The target is a DUF3298 domain-containing protein from Burkholderiales: MLMAACAVEQVPVKLASRMGDVPAQPVHLVKQINLQLDTGYTRTLKSDSMWLNAGSVEQGEVYRPYKDVFTVEGAHIHEAYLVVSDHKLVGFYLPAEQAFSPLRPGVPIAFQQ

The starting design is a 68-residue minibinder: NLRSIGKNKNYSGKELRKLQKEDKKFIKEMVKLFDEYDGKLDDEKNRKIYKKKSKKIFKKYEKVLKQQ

Co-folded model of the target and the binder:
């Protein structure tokens, strides 16, 4: 029996870590976002959840959960950071896999200090 | 995982409290692991160790979710 439709898509990427002469401070998600993943699972990004800029990949800026853990699910559960480009959540960075997992279509996202 | 995966399942009050407890434990372990390796993941050797430790934590949590 084949289970290929359930796997989280992964594209190898390199994270360029944030270089900072100023310590990062967390940002707050403005509005709740409900996501339908290609794997059939759902995810909720809660309003006012806190995130830290962790650097960038080719696809955009990477935000990790602040003092929390975020996951995306498919055949397995993966730790995930948000990848944001042009005020859109375009996918996730998977730090253990060092891969980008696209979100199609991308969704609007905004943070505040 | 409990944050979203369990939304569509009918859990008893006891099952839900157990899952919430295991979710808190999972978060605490992952945050501790991240703090241990913060700033060290540019090194390939450290990334491999982080991946192994992360996988063990996730396997424990996945097992708890499947038992429900």
């Amino acid at each position: 029996m084949l289970m290929a439709a359930c796997a989280v898509e992964q594209v190898p990427v390199k994270l360029a870590s944030r270089m900072g002469d100023v310590p990062a401070q967390p940002v707050h998600l403005v509005k709740q976002i409900n996501l339908q993943l290609d794997t059939g699972y759902t995810r909720t990004l809660k309003s006012d959840s806190m995130w830290l800029n962790a650097g960038s990949v080719e696809q955009g800026e990477v935000y990790r959960p602040y003092k929390d853990v975020f996951t995306v699910e498919g055949a397995h559960i993966h730790e995930a950071y948000l990848v944001v480009s042009d005020h859109k959540l375009v996918g996730f960075y998977l730090p253990a896999e060092q891969a980008f997992s696209p979100l199609r279509p991308g969704v609007p996202i905004a943070f505040q200090q | 995982n409990l944050r979203s995966i369990g939304k569509n399942k009918n859990y008893s009050g006891k099952e839900l409290r157990k899952l919430q407890k295991e979710d808190k434990k999972f978060i605490k372990e992952m945050v501790k692991l991240f703090d241990e390796y913060d700033g060290k993941l540019d090194d390939e050797k450290n990334r491999k160790i982080y991946k192994k430790k992360s996988k063990k934590i996730f396997k424990k949590y996945e097992k708890v979710l499947k038992q429900q």

The binder's two helices cover a site made of target strands and loops. The first helix lies against target Arg64, Lys67, Asp68, Val69 and Thr71, and the second against target Thr71, Ile77, His78, Glu79 and Ala96. The binder's N-terminal loop reaches target Tyr41 and Val69. All structures and effects on binding here are computed, not measured.

Each candidate adds a binder mutation to the current lead, initially the starting design, and is compared with that lead.

What happens on changing Asp38 to Glu, at a loop position with no steady target contact?

Result: The candidate ranks about the same and is not kept. The pose shifts, and Glu38 only grazes target Arg64.

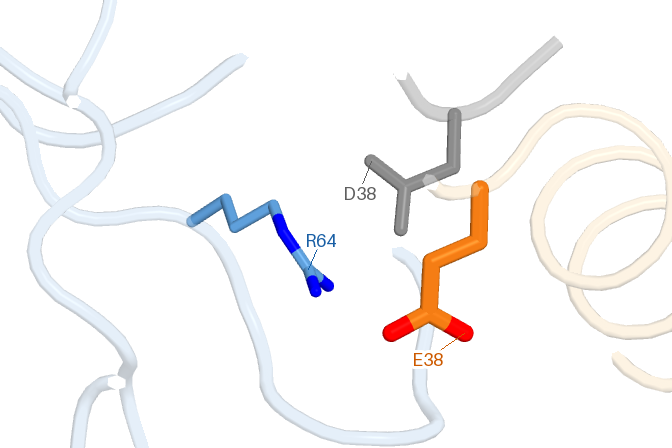
Asp38 to Glu near target Arg64, with the old side chain gray, the new one orange and target residues blue. These views use one predicted model apiece and draw its polar contacts as dashes; the description keeps to bonds found in a majority of the models.

Arg47, in the second helix, also lacks a lasting contact. How does Arg47 to His fare?

Result: Predicted affinity rises sharply, and this becomes the current lead. His47 hydrogen bonds to the backbone of target Pro95 and Ala96 and rests against Gln98. Its compact polar ring probably suits this target loop better than a long, flexible arginine.

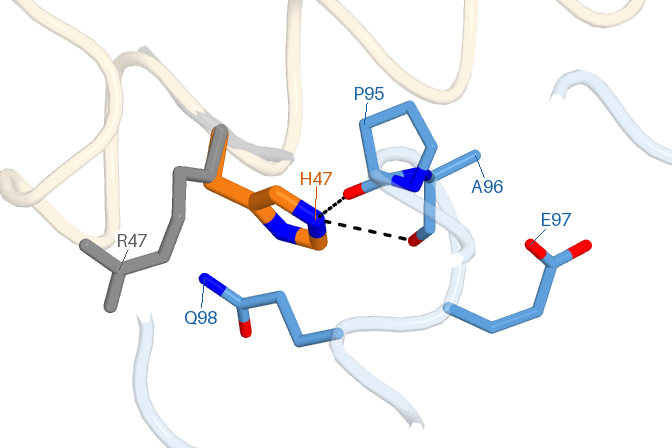
Arg47 to His, with target Pro95, Ala96, Glu97 and Gln98.

Ser54, in the second helix, brushes target Glu79. What does Ser54 to Glu do?

Result: The modelled interface deteriorates, so the lead stands. Glu54 puts a negative charge beside Glu79, and the two probably repel. Binder Arg3 also loses its hydrogen bond to the target Val69 backbone.

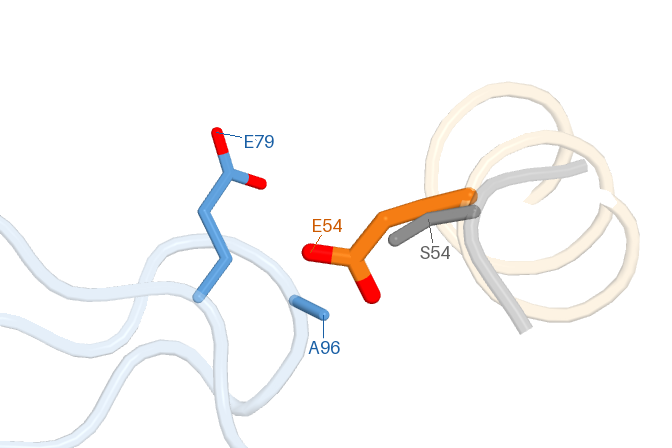
Ser54 to Glu, with target Glu79 and Ala96.

What about Ser4 to Ala, where the N-terminal loop skims target Tyr41 and Glu73?

Result: The ranking hardly moves, and Ser4 stays. Ala4 makes no steady contact, and binder Arg3 loses a salt bridge with target Asp68 at no evident cost.

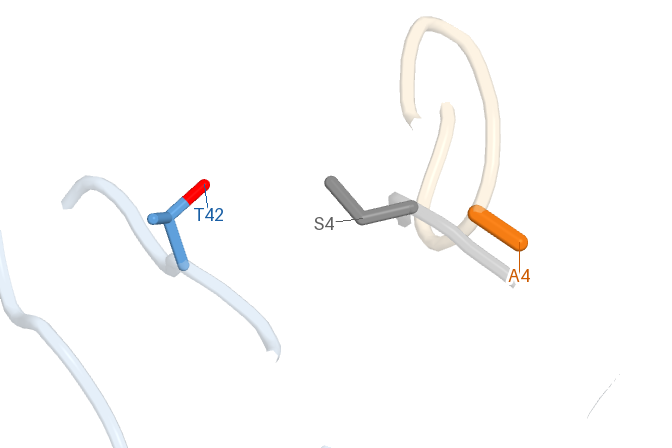
Ser4 to Ala, with target Thr42.

Phe58, in the second helix, packs against target Thr71, Ile77, His78 and Glu79. What follows from Phe58 to Trp?

Result: The candidate ranks far worse and is dropped. It cannot be placed confidently on the target, so its contacts are unknown. The larger ring may overfill a space that fits phenylalanine.

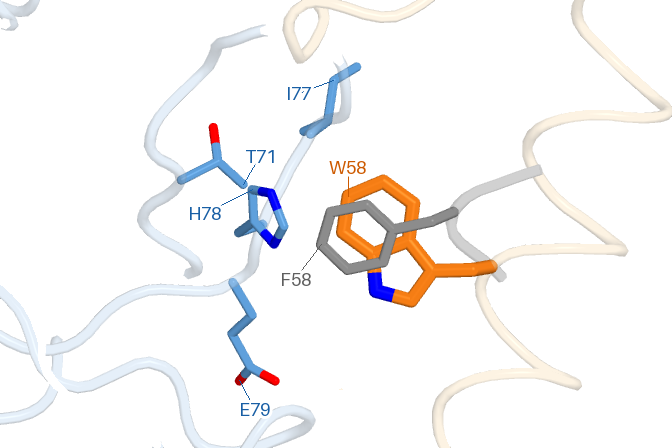
Phe58 to Trp, with target Thr71, Ile77, His78 and Glu79.

Tyr50, on the same helix, hydrogen bonds to target Glu79. What is the effect of Tyr50 to Phe?

Result: Predicted affinity falls steeply, and Tyr50 is retained. No reliable pose emerges. Since the mutation removes only a hydroxyl, that group's bond to the Glu79 carboxylate is probably an important anchor.

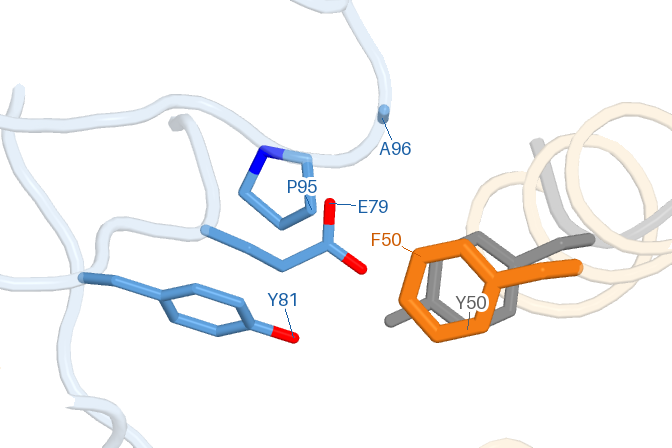
Tyr50 to Phe, with target Glu79, Tyr81, Pro95 and Ala96.

Ile27, in the first helix, rests on target Asp68 and Val69. How does Ile27 to Val compare?

Result: The modelled interface improves, giving a new lead. Val27 keeps both contacts. Binder Asn1 gains a backbone hydrogen bond with target Thr44, while binder Leu2 gains one to target Arg43 and packs against Trp51. The smaller side chain may let the N-terminus settle onto the target.

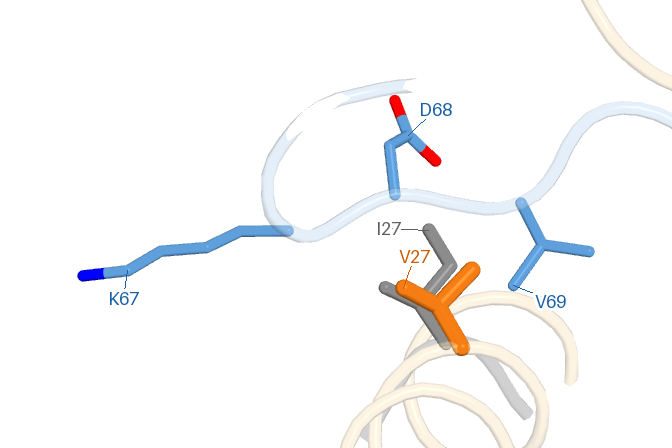
Ile27 to Val, with target Lys67, Asp68 and Val69.

In this lead, Asp38 still has no steady target partner. What does Asp38 to Glu do here?

Result: The mutation is computed to be unfavorable and is discarded. Glu38 finds no partner either, and the newly gained contacts of binder Asn1 and Leu2 disappear. Local contacts do not explain this distant effect.

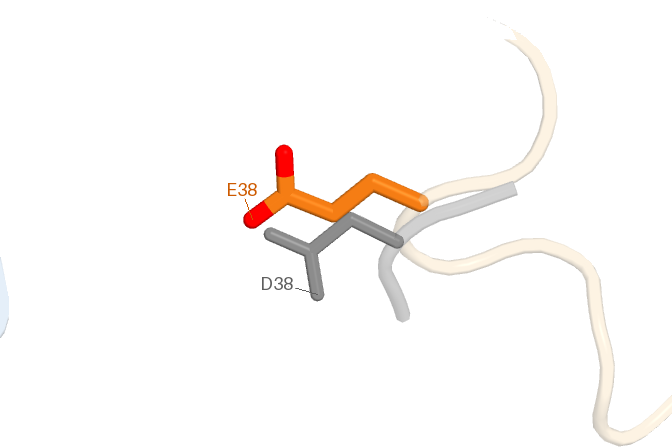
Asp38 to Glu, with no target residue close enough to draw.

Arg3 forms a salt bridge with target Asp68, hydrogen bonds to the Val69 backbone and touches Thr71. What comes of Arg3 to Ile?

Result: Predicted affinity is essentially unchanged, as is the lead. The pose shifts, and Ile3 packs against target Arg43 and Thr71, while binder Leu2 leaves target Trp51 and Asp68. New packing may offset the lost contacts.

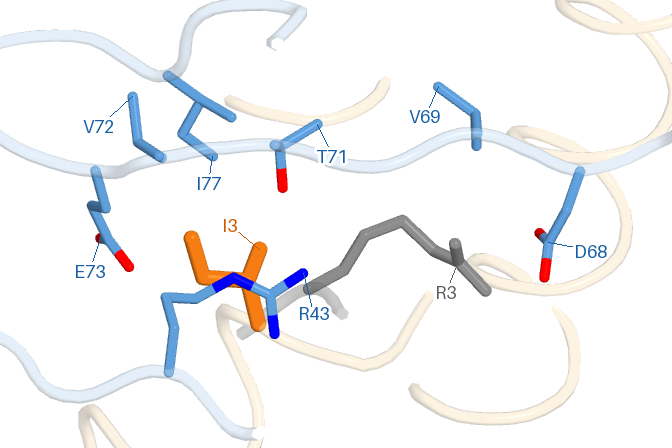
Arg3 to Ile, with target residues including Arg43, Asp68, Val69 and Thr71.

Leu2 nestles against target Trp51, Asp68, Val69 and Phe70, and its backbone bonds to Arg43 and Thr71. How does Leu2 to Ser turn out?

Result: It ranks worse and is set aside. Ser2 merely brushes target Arg43, Thr44 and Lys46. A small polar group probably cannot hold the loop on this largely hydrophobic patch.

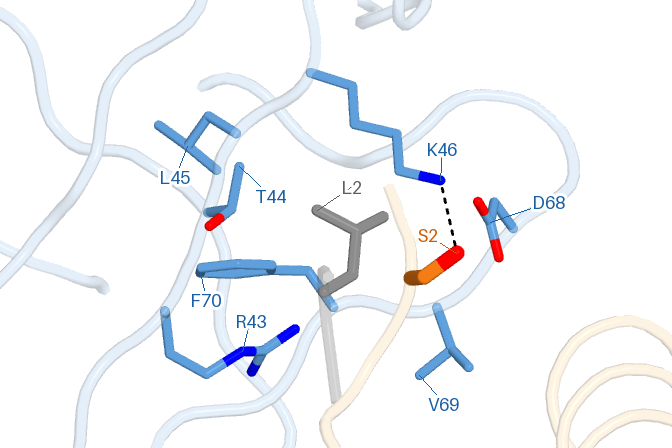
Leu2 to Ser, with target residues including Arg43, Thr44, Lys46, Val69 and Phe70.

Val27 sits against target Asp68 and Val69. What happens with Val27 to Phe?

Result: The modelled interface deteriorates markedly, and valine stays. Phe27 scarcely reaches Asp68, and binder Asn1 and Leu2 lose their backbone bonds to target Thr44, Arg43 and Thr71. The ring is probably too bulky here.

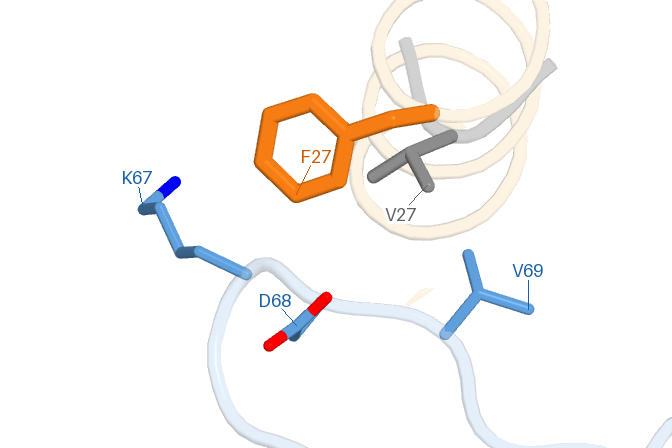
Val27 to Phe, with target Lys67, Asp68 and Val69.

And Val27 to Leu, at the same contact with target Asp68 and Val69?

Result: This candidate ranks far worse and is not kept. Leu27 touches both residues, yet the same N-terminal backbone bonds vanish. Valine outranks isoleucine, leucine and phenylalanine, suggesting that a compact side chain best accommodates the binder's N-terminal loop.

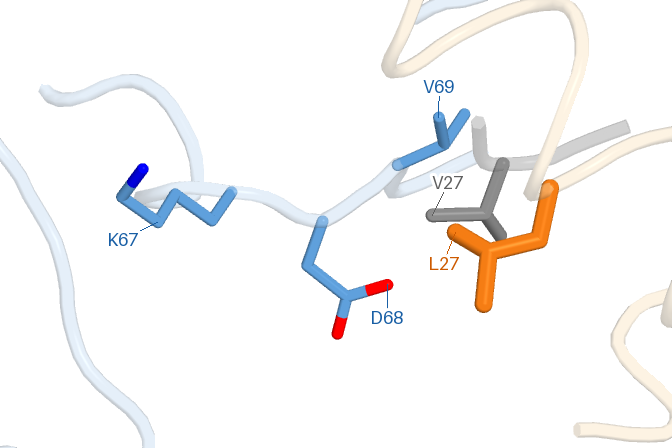
Val27 to Leu, with target Lys67, Asp68 and Val69.

What does Leu2 to Asn do, where leucine lies on target Trp51, Asp68, Val69 and Phe70?

Result: Predicted affinity falls, so Leu2 remains. Asn2 only grazes target Lys46, and binder Asn1 loses its bond to target Thr44. Asparagine is close to leucine in size, so the missing property is probably hydrophobicity, as with serine.

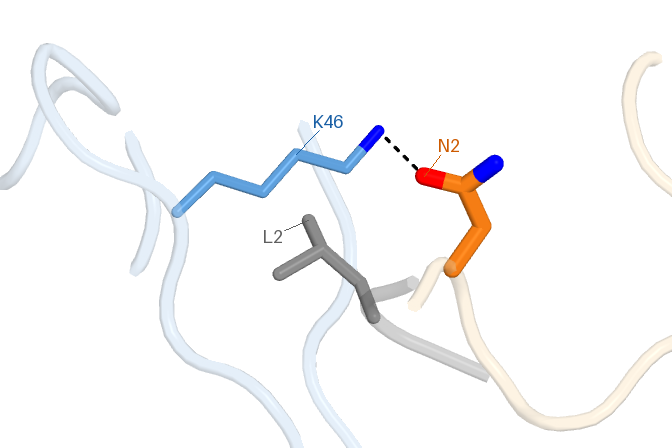
Leu2 to Asn near target Lys46, with the old binder laid onto the new pose.

Binder Leu65, late in the second helix, lightly touches target Ile77. How does Leu65 to Lys fare?

Result: The mutation is computed to be neutral and is not adopted. Lys65 packs against Ile77 and forms a salt bridge with target Glu73. Such a bridge may add little if water competes for both charges.

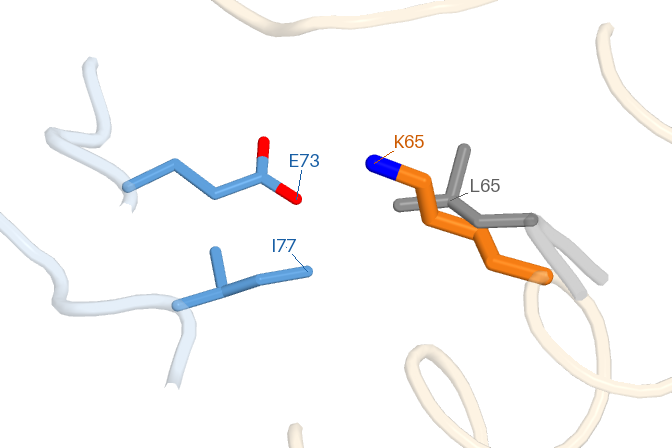
Leu65 to Lys, with target Glu73 and Ile77.

Lys7, in the N-terminal loop, leans on target Tyr41. What follows from Lys7 to Leu?

Result: The candidate ranks worse, and the lead holds. Leu7 has no lasting contact, and binder Asn1 and Leu2 lose their bonds to target Thr44 and Arg43. Lysine's longer reach may help steady the loop.

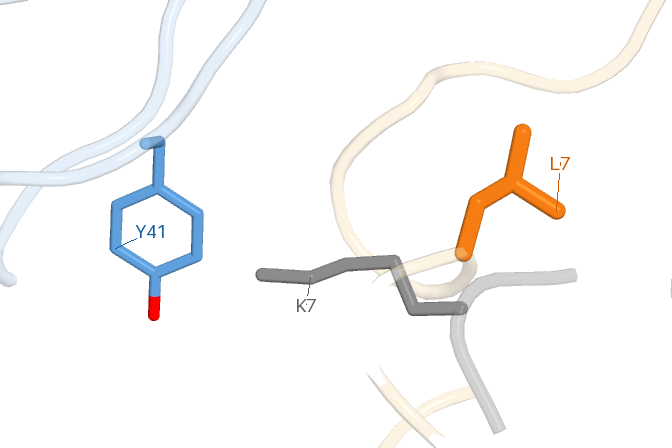
Lys7 to Leu, with target Tyr41.

Phe34, in the first helix, packs against target Arg64. What is the effect of Phe34 to Arg?

Result: Predicted affinity rises, and this becomes the current lead. Arg34 forms a salt bridge with target Glu79, hydrogen bonds to the Pro65 and Asp68 backbone, and packs against Arg64 and Tyr81. Binder Asp38 now pairs with target Arg64. This network probably outweighs having two arginines close together. The binder's N-terminus also rearranges: its bonds to target Arg43, Thr44 and Thr71 go, while Leu2 gains packing on Pro65 and a backbone bond to Asp68.

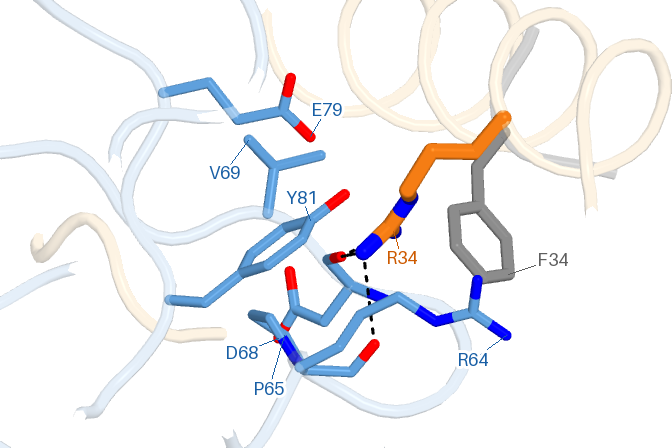
Phe34 to Arg, with target Arg64, Pro65, Asp68, Val69, Glu79 and Tyr81.

Val31, in the first helix, contacts target Lys67. What does Val31 to Ile bring?

Result: The modelled interface is about as good as before, and Val31 stays. Ile31 also reaches target Asp68, but binder Arg34 loses touch with target Tyr81, perhaps an even trade.

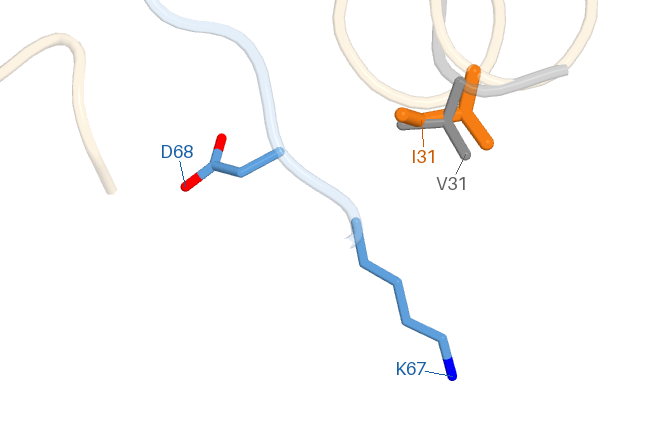
Val31 to Ile, with target Lys67 and Asp68.

The binder's C-terminal Gln68 rests against target Arg43 and hydrogen bonds to Thr71. How does Gln68 to Val compare?

Result: It is computed to be unfavorable and is dropped. Val68 makes no steady contact, and binder Leu2 loses its bond to target Asp68. Valine probably lacks both the reach and the polar group needed here.

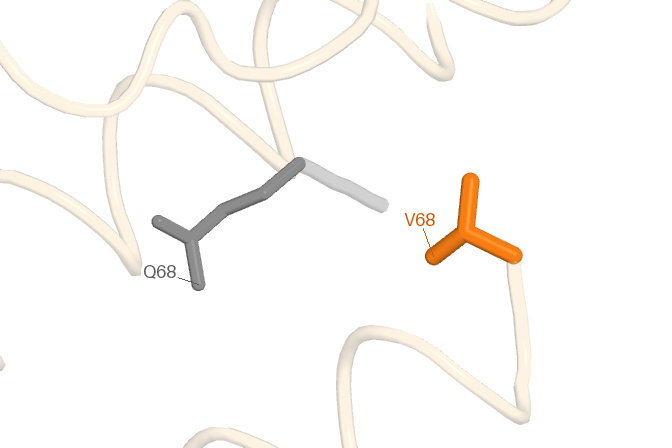
Gln68 to Val, with the old binder laid onto the new pose and no target residue close enough to draw.

Binder Leu41, in the loop between the helices, skims target Gln98. What happens with Leu41 to Tyr?

Result: The candidate ranks level with the lead, which is retained. Tyrosine likewise only skims Gln98, suggesting that this position is peripheral.

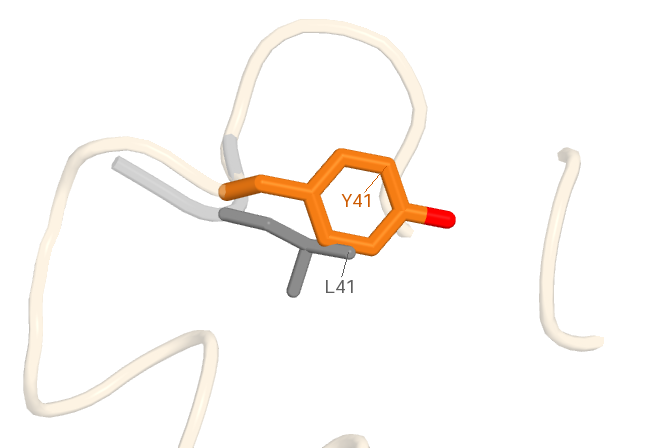
Leu41 to Tyr, with no target residue close enough to draw.

The best design overall carries Arg47 to His, Ile27 to Val and Phe34 to Arg. It ranks far better than the start, and its interface is predicted with confidence.

Its sequence is: NLRSIGKNKNYSGKELRKLQKEDKKFVKEMVKLRDEYDGKLDDEKNHKIYKKKSKKIFKKYEKVLKQQ

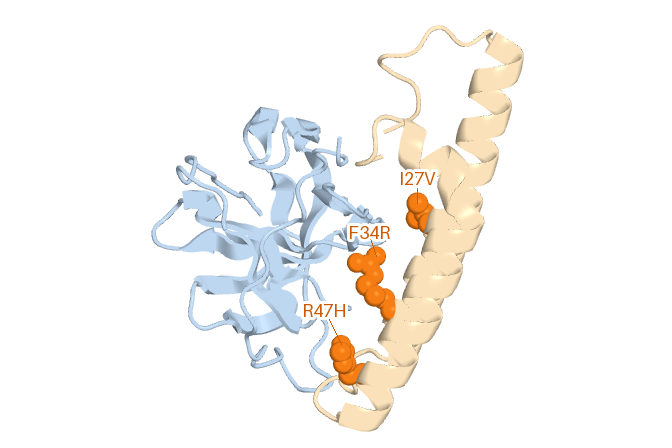
The final complex, with the target pale blue, the binder pale orange and side chains that differ from the start as orange spheres.

For this target, the predictions favor polar partners for Glu79 and for exposed loop backbone. Binder Tyr50 offers Glu79 a hydroxyl, and Arg34 offers it a positive charge while bonding to the target Pro65 and Asp68 backbone. Binder His47, the largest single gain, engages the backbone of target Pro95 and Ala96.

They also favor hydrophobic side chains of the proper size: binder Leu2 on target Trp51, Val69 and Phe70, compact Val27 on target Val69, and Phe58 on target Thr71 and Ile77 through Glu79. At the binder's ends, Lys7 and Gln68 are preferred to the aliphatic replacements tried.

The changes to avoid, according to the predictions, are a polar residue at binder position 2, more bulk at 27 or 58, loss of the hydroxyl at 50, a negative charge at 54 beside target Glu79, and glutamate in place of Asp38. The mutations tried at binder positions 3, 4, 31, 41 and 65 make little computed difference, even where they add a contact.